# A helical minibinder against a Tetrahymena monooxygenase family protein

The starting design is a 77-residue minibinder that sets two helices against an antibiotic biosynthesis monooxygenase family protein from Tetrahymena thermophila. All structures and outcomes here are model predictions, not experimental results.

Target: MADQKLRIVATIKVKPESRDQNLVNAFKALVEETKKEEGNISYILHNDVKDPNTFVFVEEWRSPADIEKHMKSPHFTGFVGKLKAHLVAAPQIVTIRPLL

Starting binder: QRFDAEAFYAALLAADDVADRVAILYTLVFDLYLYLAEEEEEADEEEEEEAEEEAERIFDRAFSIFRRLNEEDERNQ

In silico complex, binder last:
């Protein structure tokens, strides 16, 4: 039986001078709106325990069409537009599947 | 210094796995937004608008490729 779900780990590093409550609130707004999307199974934001400037999204989606819809959404495009000035480097994106 | 959209299109077309296509799309979106941020700092208003219009064309084309390839996989399963 094929597992159709898509699982993503996105690691985002921000400039130290950008790491404040306004940035955290922007992340929070993104998470709240993304969880309302029908195709989103889970969407959890993490902080690196040793680096408060490193954020990690662990995401699960029903289908590729749902991911396309997400990437076109106002909450996603608005978030990326705000985030771009604060990034240290391009985010690292890994797609994963259960091993066991 | 130009954004290499053609490399992303080629990567999408070469990927046989939808998961790889998703990773490529996420990477494209963030890389293109980083490129636009650099243009906002260095370019005048006219150049910035042109970069934004080009970015929209790149997004549209990349999403179109992504959608088409995934639909083809569904038909061929």
């Amino acid at each position: 039986m094929a597992d159709q779900k898509l699982r993503i780990v996105a690691t985002i590093k921000v400039k130290p001078e950008s790491r404040d409550q306004n940035l955290v609130n922007a992340f929070k707004a993104l998470v709240e709106e993304t969880k309302k999307e029908e195709g989103n199974i889970s969407y959890i934001l993490h902080n690196d325990v040793k680096d408060p400037n490193t954020f990690v999204f662990v995401e699960e989606w029903r289908s590729p069409a749902d991911i396309e819809k997400h990437m076109k959404s106002p909450h996603f495009t608005g978030f990326v537009g705000k985030l771009k000035a604060h990034l240290v480097a391009a985010p690292q994106i890994v797609t994963i599947r259960p091993l066991l | 210094q130009r954004f290499d959209a053609e490399a992303f299109y080629a990567a999408l077309l070469a990927a046989d796995d939808v998961a790889d296509r998703v990773a490529i799309l996420y990477t494209l979106v963030f890389d293109l937004y980083l490129y636009l941020a650099e243009e906002e700092e260095e370019a005048d208003e006219e150049e910035e608008e042109e970069a934004e219009e080009e970015a929209e064309r790149i997004f549209d084309r990349a999403f179109s490729i992504f959608r088409r390839l995934n639909e083809e996989d569904e038909r061929n399963q």

The binder's helix 2 lies across target strands and helices, from Val18 beside target Leu6 to Ala37 beside target Lys84. Its helix 3 rests along target Pro64 to Lys72. Each variant carries substitutions in the binder and is compared with the incumbent, the best design so far.

## Where the two helices meet the target

Problem: Predict the outcome of Thr27 to Ile, Glu40 to Lys and Phe63 to Pro on complex formation.

Solution: Complex formation is predicted to be strongly disfavoured. Positions 27 and 40 lose only glancing contacts. Pro63 reaches target Glu68 and Lys72 but, unlike phenylalanine, misses Met71. Proline may also distort helix 3, whose Asn70 leaves target Pro64.

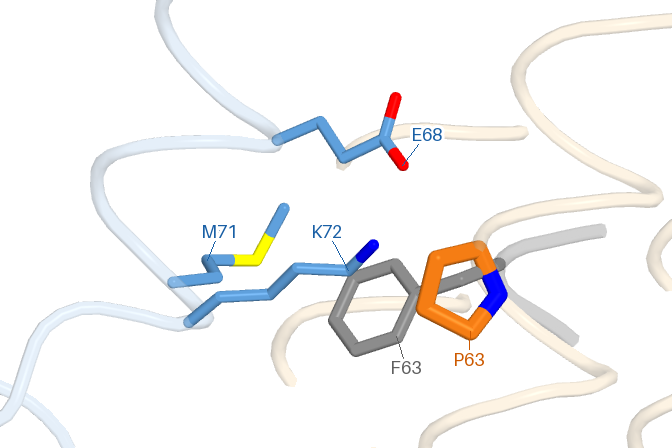
Phe63 to Pro near target Glu68, Met71 and Lys72, with the old side chain gray, the new orange and target residues blue. Here and below, any dashes link polar atoms that lie close in one sampled model; the text counts only contacts that most of the models share.

Problem: Is this binder improved by Val18 to Lys, Ala23 to Ile and Tyr33 to Lys?

Solution: It appears not; predicted binding worsens sharply. The variant cannot be placed reliably, so its contacts are unknown. In the incumbent, Val18 meets target Leu6 and Pro64, Ala23 grazes the target, and Tyr33 covers target Val80, Gly81 and Lys84. Lysines plausibly suit the two largely nonpolar patches poorly.

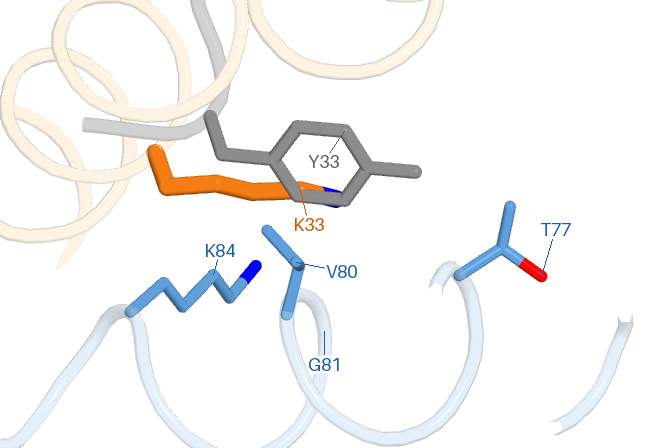
Tyr33 to Lys, with target Val80, Gly81 and Lys84.

Problem: Do Leu25 to Tyr and Leu34 to Met compromise recognition of the target?

Solution: Yes, recognition is predicted to suffer badly. Tyr25 still meets target Met71, while Met34 keeps target Leu87 and trades Ala90 for Ala89. Binder Phe63 loses target Met71 and Asn70 loses Pro64, suggesting that the bulkier tyrosine may displace helix 3.

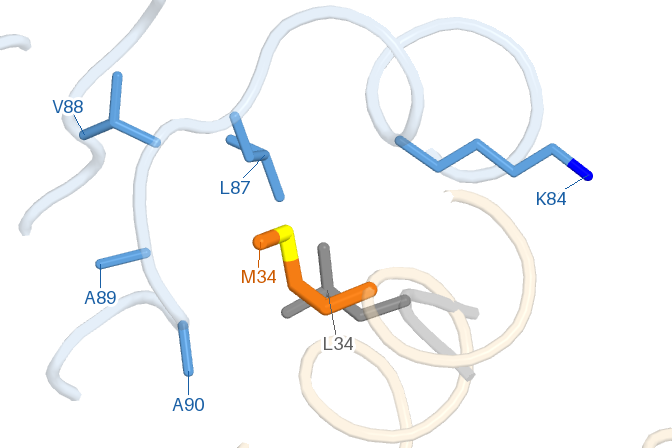
Leu34 to Met near target Leu87, Ala89 and Ala90.

Problem: Can you tell whether Val18 to Leu, Glu40 to Lys and Asn70 to His damage the interface?

Solution: Yes, predicted binding suffers greatly. Leu18 keeps target Pro64 but loses Leu6, and His70 only brushes the proline that asparagine rested against. Both larger residues seem to fit less well, and Lys40 may be repelled by target Lys84.

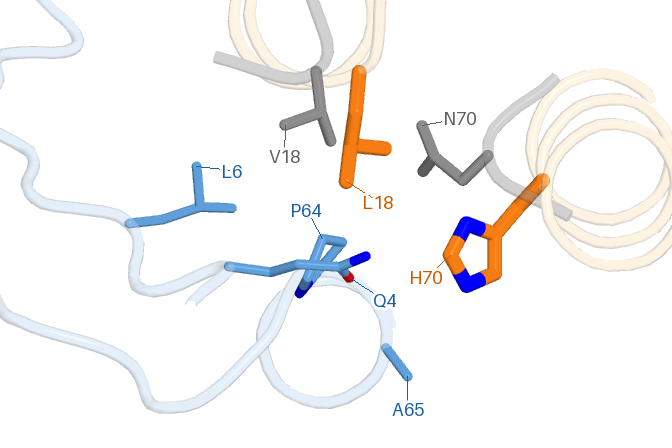
Val18 to Leu and Asn70 to His near target Leu6 and Pro64.

## The start of helix 2 and the target's strands

Problem: Would Ala19 to Asp and Glu38 to Asp make the binder better?

Solution: Probably, yes, by prediction, and this variant becomes the incumbent. Position 19 keeps its backbone hydrogen bond to target Thr95, and its new carboxylate forms a salt bridge with target Arg97. That pairing is the likelier cause, since position 38 has no lasting contact before or after.

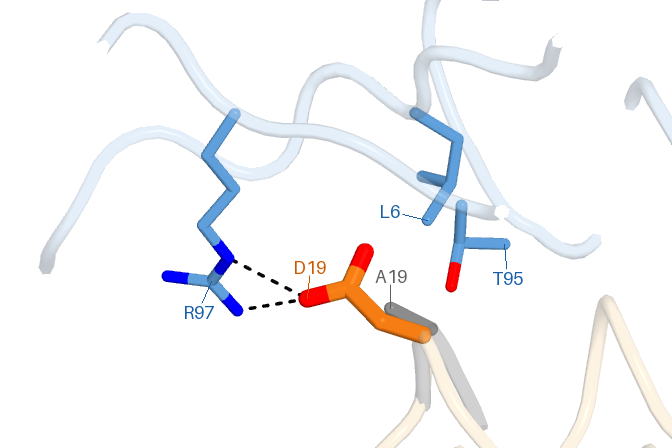
Ala19 to Asp near target Thr95 and Arg97.

Problem: Predict how Ala23 to Ser, Leu25 to Ile and Arg67 to Leu affect complex formation.

Solution: Complex formation is predicted to be disfavoured. Ser23 and Ile25 keep their predecessors' contacts. Leu67 turns to target Pro64 and Ala65, giving up arginine's salt bridge with Glu68. That loss may outweigh both relief from the like charge of target Lys72 and a new bridge to it from binder Asp60.

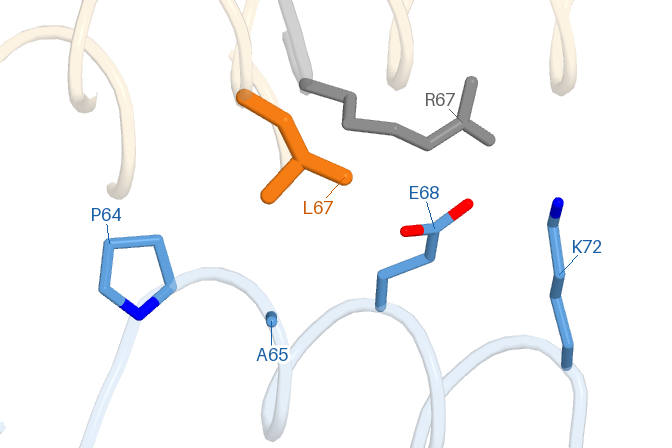
Arg67 to Leu among target Pro64, Ala65, Glu68 and Lys72.

Problem: Is this binder improved by Val22 to Gln and Phe63 to Pro?

Solution: It appears not; predicted binding worsens. Val22 sits among target Leu6, Ile8, Ile67 and Thr95, whereas polar Gln22 loses Ile8 and Thr95. Pro63 merely grazes target Glu68. Either loss of nonpolar packing could be responsible.

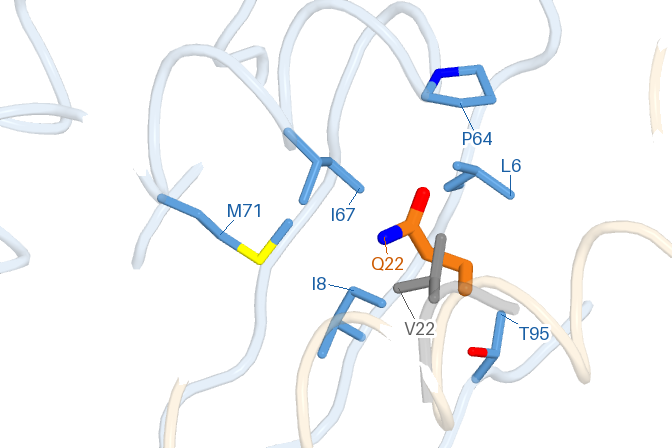
Val22 to Gln among target Leu6, Ile8, Ile67 and Thr95.

Problem: Do Ala23 to Gln, Asp31 to Arg and Phe59 to Met compromise recognition?

Solution: No, predicted recognition improves, and all three pass into the new incumbent. Where alanine hardly reached the target strand, Gln23 lies against Ile93 and hydrogen bonds to its backbone. Binder Phe30 also gains that isoleucine. Position 31 still only skims target Ala90 and position 59 stays clear, so glutamine is the likeliest contributor.

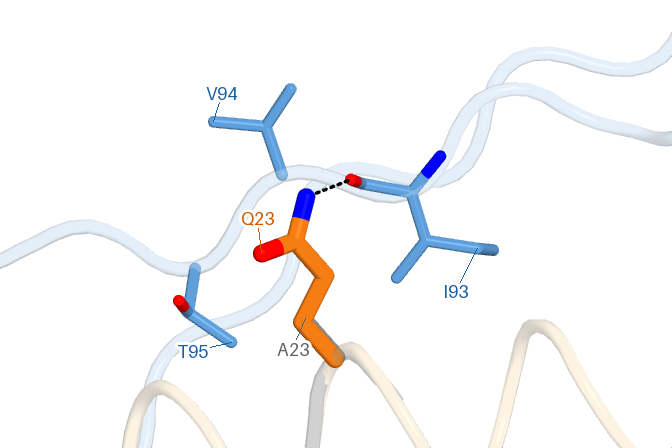
Ala23 to Gln beside target Ile93, Val94 and Thr95.

## The end of helix 2 near target Lys84

Problem: Can you tell whether Leu36 to Val and Ala43 to Leu damage the interface?

Solution: No, predicted binding holds about level, and the incumbent stays. Either residue at 36 just brushes target Lys84, and loop position 43 remains out of contact. Both seem peripheral, although binder Tyr33 loses target Gly81 and Lys84.

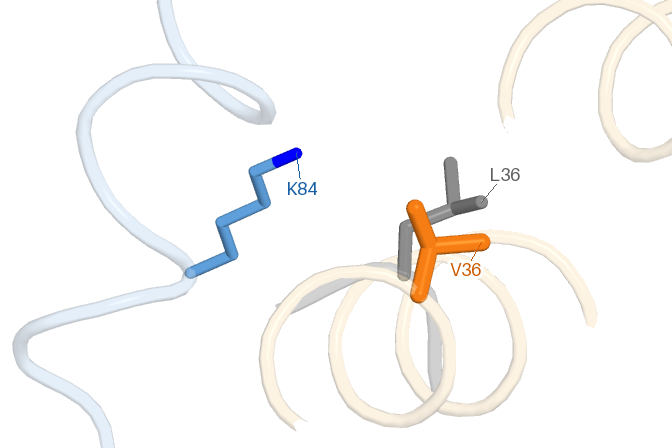
Leu36 to Val near target Lys84.

Problem: Would Leu25 to Met and Leu34 to Gln make the binder better?

Solution: Probably not; the prediction looks worse. Met25 retains target Met71, but Gln34 leaves target Leu87 and Ala90 for Lys84, as might be expected of an amide on a greasy patch. Farther off, binder Gln23 swaps its hydrogen bond from target Ile93 to Thr95, and Asp19 loses its backbone bond.

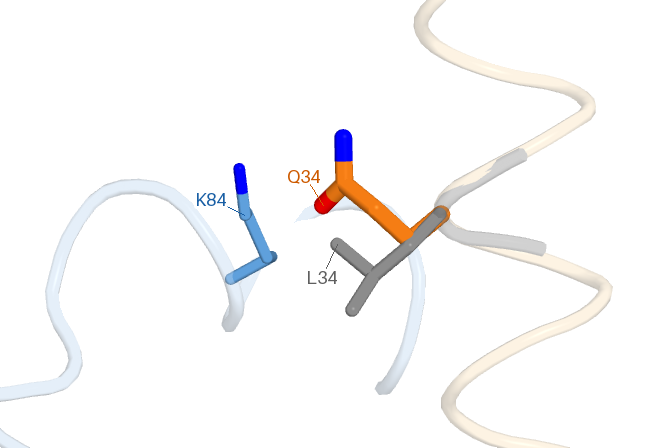
Leu34 to Gln near target Lys84, with the old binder laid onto the new pose.

Problem: Predict the effect of Gln23 to Ala, Tyr33 to Leu and Glu40 to Asp on complex formation.

Solution: Complex formation is predicted to be disfavoured. Ala23 forfeits the hydrogen bond and packing with target Ile93, and Leu33 keeps only Val80 of tyrosine's partners. Asp40 preserves the salt bridge that Glu40 now makes with target Lys84, so the other two substitutions are more suspect.

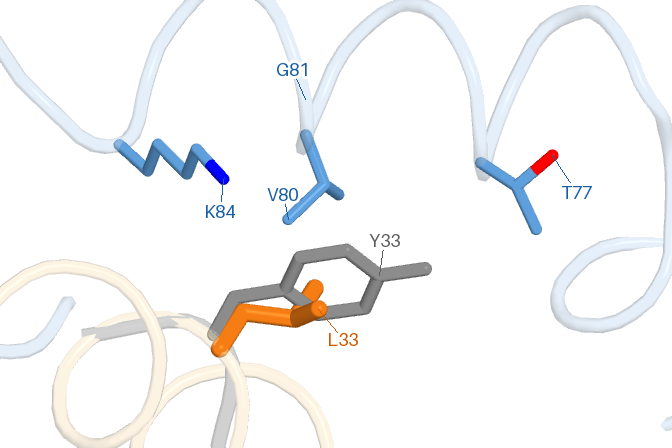
Tyr33 to Leu near target Val80, Gly81 and Lys84.

## Around target Ile8 and Met71

Problem: Is this binder improved by Gln23 to Val and Phe63 to Thr?

Solution: It appears not; predicted binding weakens. Val23 touches target Ile93, but its side chain cannot hydrogen bond. Thr63 keeps target Glu68 and Lys72 and loses Met71. Binder Asp19 also loses its backbone bond to target Thr95, so several losses may add up.

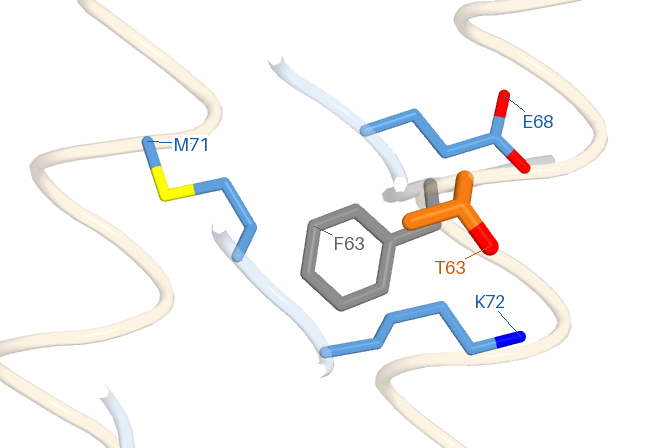
Phe63 to Thr near target Glu68, Met71 and Lys72.

Problem: Do Val22 to Ala and Phe63 to Tyr compromise recognition?

Solution: Yes, recognition is predicted to decline. Ala22 reaches only target Leu6, probably leaving valine's pocket underfilled. Tyr63 misses target Met71, so an aromatic ring does not guarantee that contact.

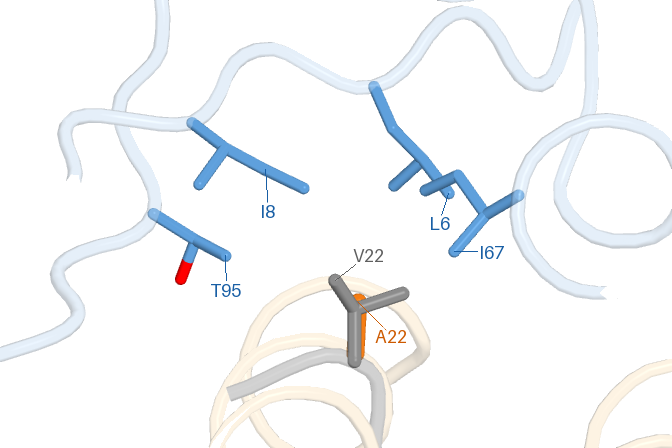
Val22 to Ala among target Leu6, Ile8, Ile67 and Thr95.

Problem: Can you tell whether Asp19 to Pro, Val22 to Pro and Tyr26 to Phe damage the interface?

Solution: Yes, predicted binding suffers severely, and no dependable placement emerges. Pro19 lacks the charge that paired with target Arg97, and Phe26 lacks the hydroxyl that bonded to target Glu59. The prolines also remove backbone hydrogen bond donors and may deform helix 2 at Val22's pocket.

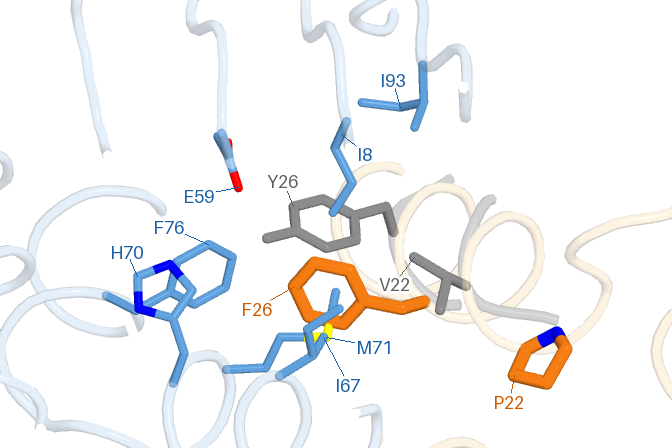
Tyr26 to Phe and Val22 to Pro near target Ile8, Glu59 and Ile67, with the variant laid onto the incumbent's pose.

Problem: Would Arg31 to Met, Phe63 to Asn and Glu74 to Gln make the binder better?

Solution: Probably not; the prediction looks far worse. Position 31 still skims target Ala90, and position 74 loses a faint contact with target Gln4. Small, polar Asn63 loses target Met71, a plausible cost, though the contacts do not explain so large a drop.

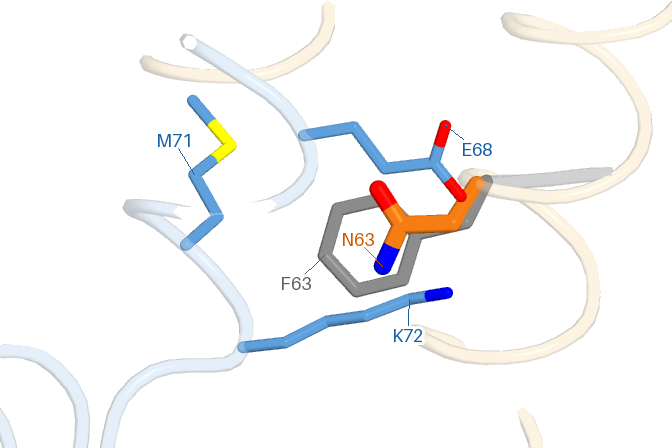
Phe63 to Asn near target Glu68, Met71 and Lys72.

## The middle of helix 2

Problem: Predict the outcome of Phe30 to Val and Glu40 to Ser on complex formation.

Solution: Complex formation is predicted to be about unaffected, so the incumbent remains. Val30 keeps target Pro91 and Ile93 but loses Val80, and Ser40 drops the bridge to target Lys84. New links from binder Asp17 to target Arg97 and from Gln23 to the target's Thr95 backbone may compensate.

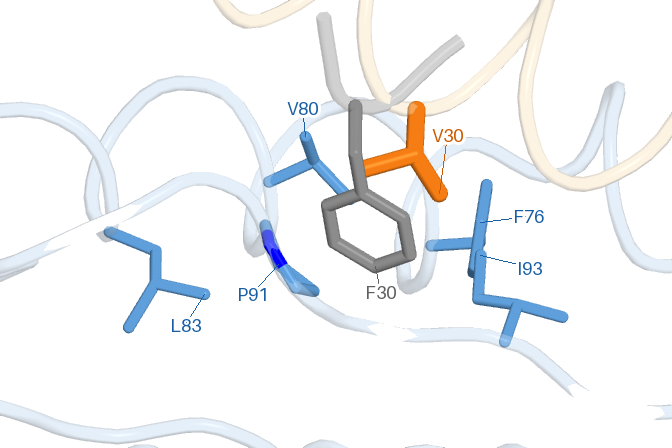
Phe30 to Val near target Val80, Pro91 and Ile93.

Problem: Is this binder improved by Val22 to Ser, Tyr26 to Phe and Ala37 to Leu?

Solution: It appears not; predicted binding falls steeply. Ser22 loses target Ile8 and only grazes the rest of the pocket. Phe26 keeps its nonpolar contacts but cannot hydrogen bond to target Glu59, possibly leaving that acid poorly satisfied. Leu37, like alanine, meets target Lys84.

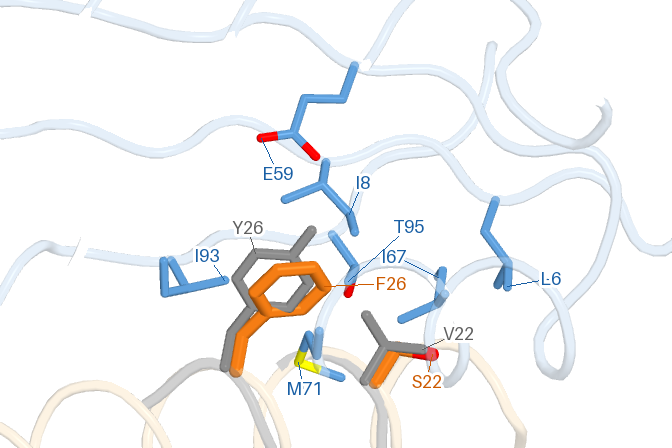
Tyr26 to Phe and Val22 to Ser near target Leu6, Ile8, Glu59 and Ile67.

## What the target wants

The best design adds Ala19 to Asp, Glu38 to Asp, Ala23 to Gln, Asp31 to Arg and Phe59 to Met to the start. It is predicted to bind far better, through a confidently modelled interface.

Final binder: QRFDAEAFYAALLAADDVDDRVQILYTLVFRLYLYLADEEEEADEEEEEEAEEEAERIMDRAFSIFRRLNEEDERNQ

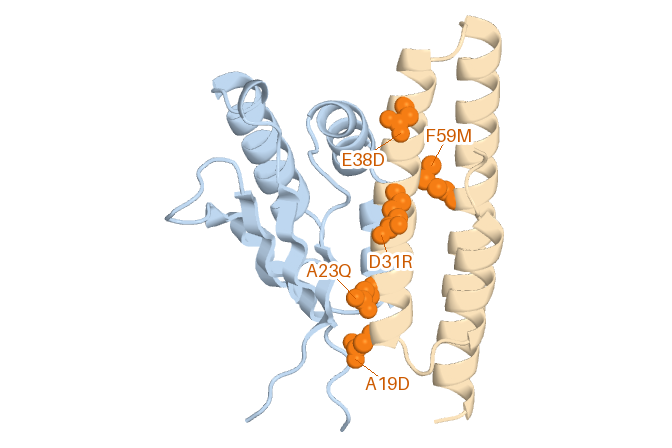
The final complex, with the target pale blue, the binder pale orange and side chains that differ from the start as orange spheres.

Substitutions always came in groups, so preferences at single positions are inferences. The predictions favour a nonpolar core: valines at binder positions 18 and 22 by target Leu6, leucines at 25 and 34 against target Met71 and Leu87, and Tyr33 over target Val80. They also favour Phe63, whose every replacement loses target Met71.

Around that core, they favour binder Asp19 facing target Arg97, Gln23 bonding to the target's Ile93 backbone, Tyr26 bonding to target Glu59, and Arg67 pairing with target Glu68. Binder positions 36 and 43 look tolerant, as do valine at 30 and serine at 40 together. The predictions argue against prolines in the contacting helices, lysines on nonpolar patches or beside target Lys84, and smaller or polar replacements for the binder's Val22 and Phe63.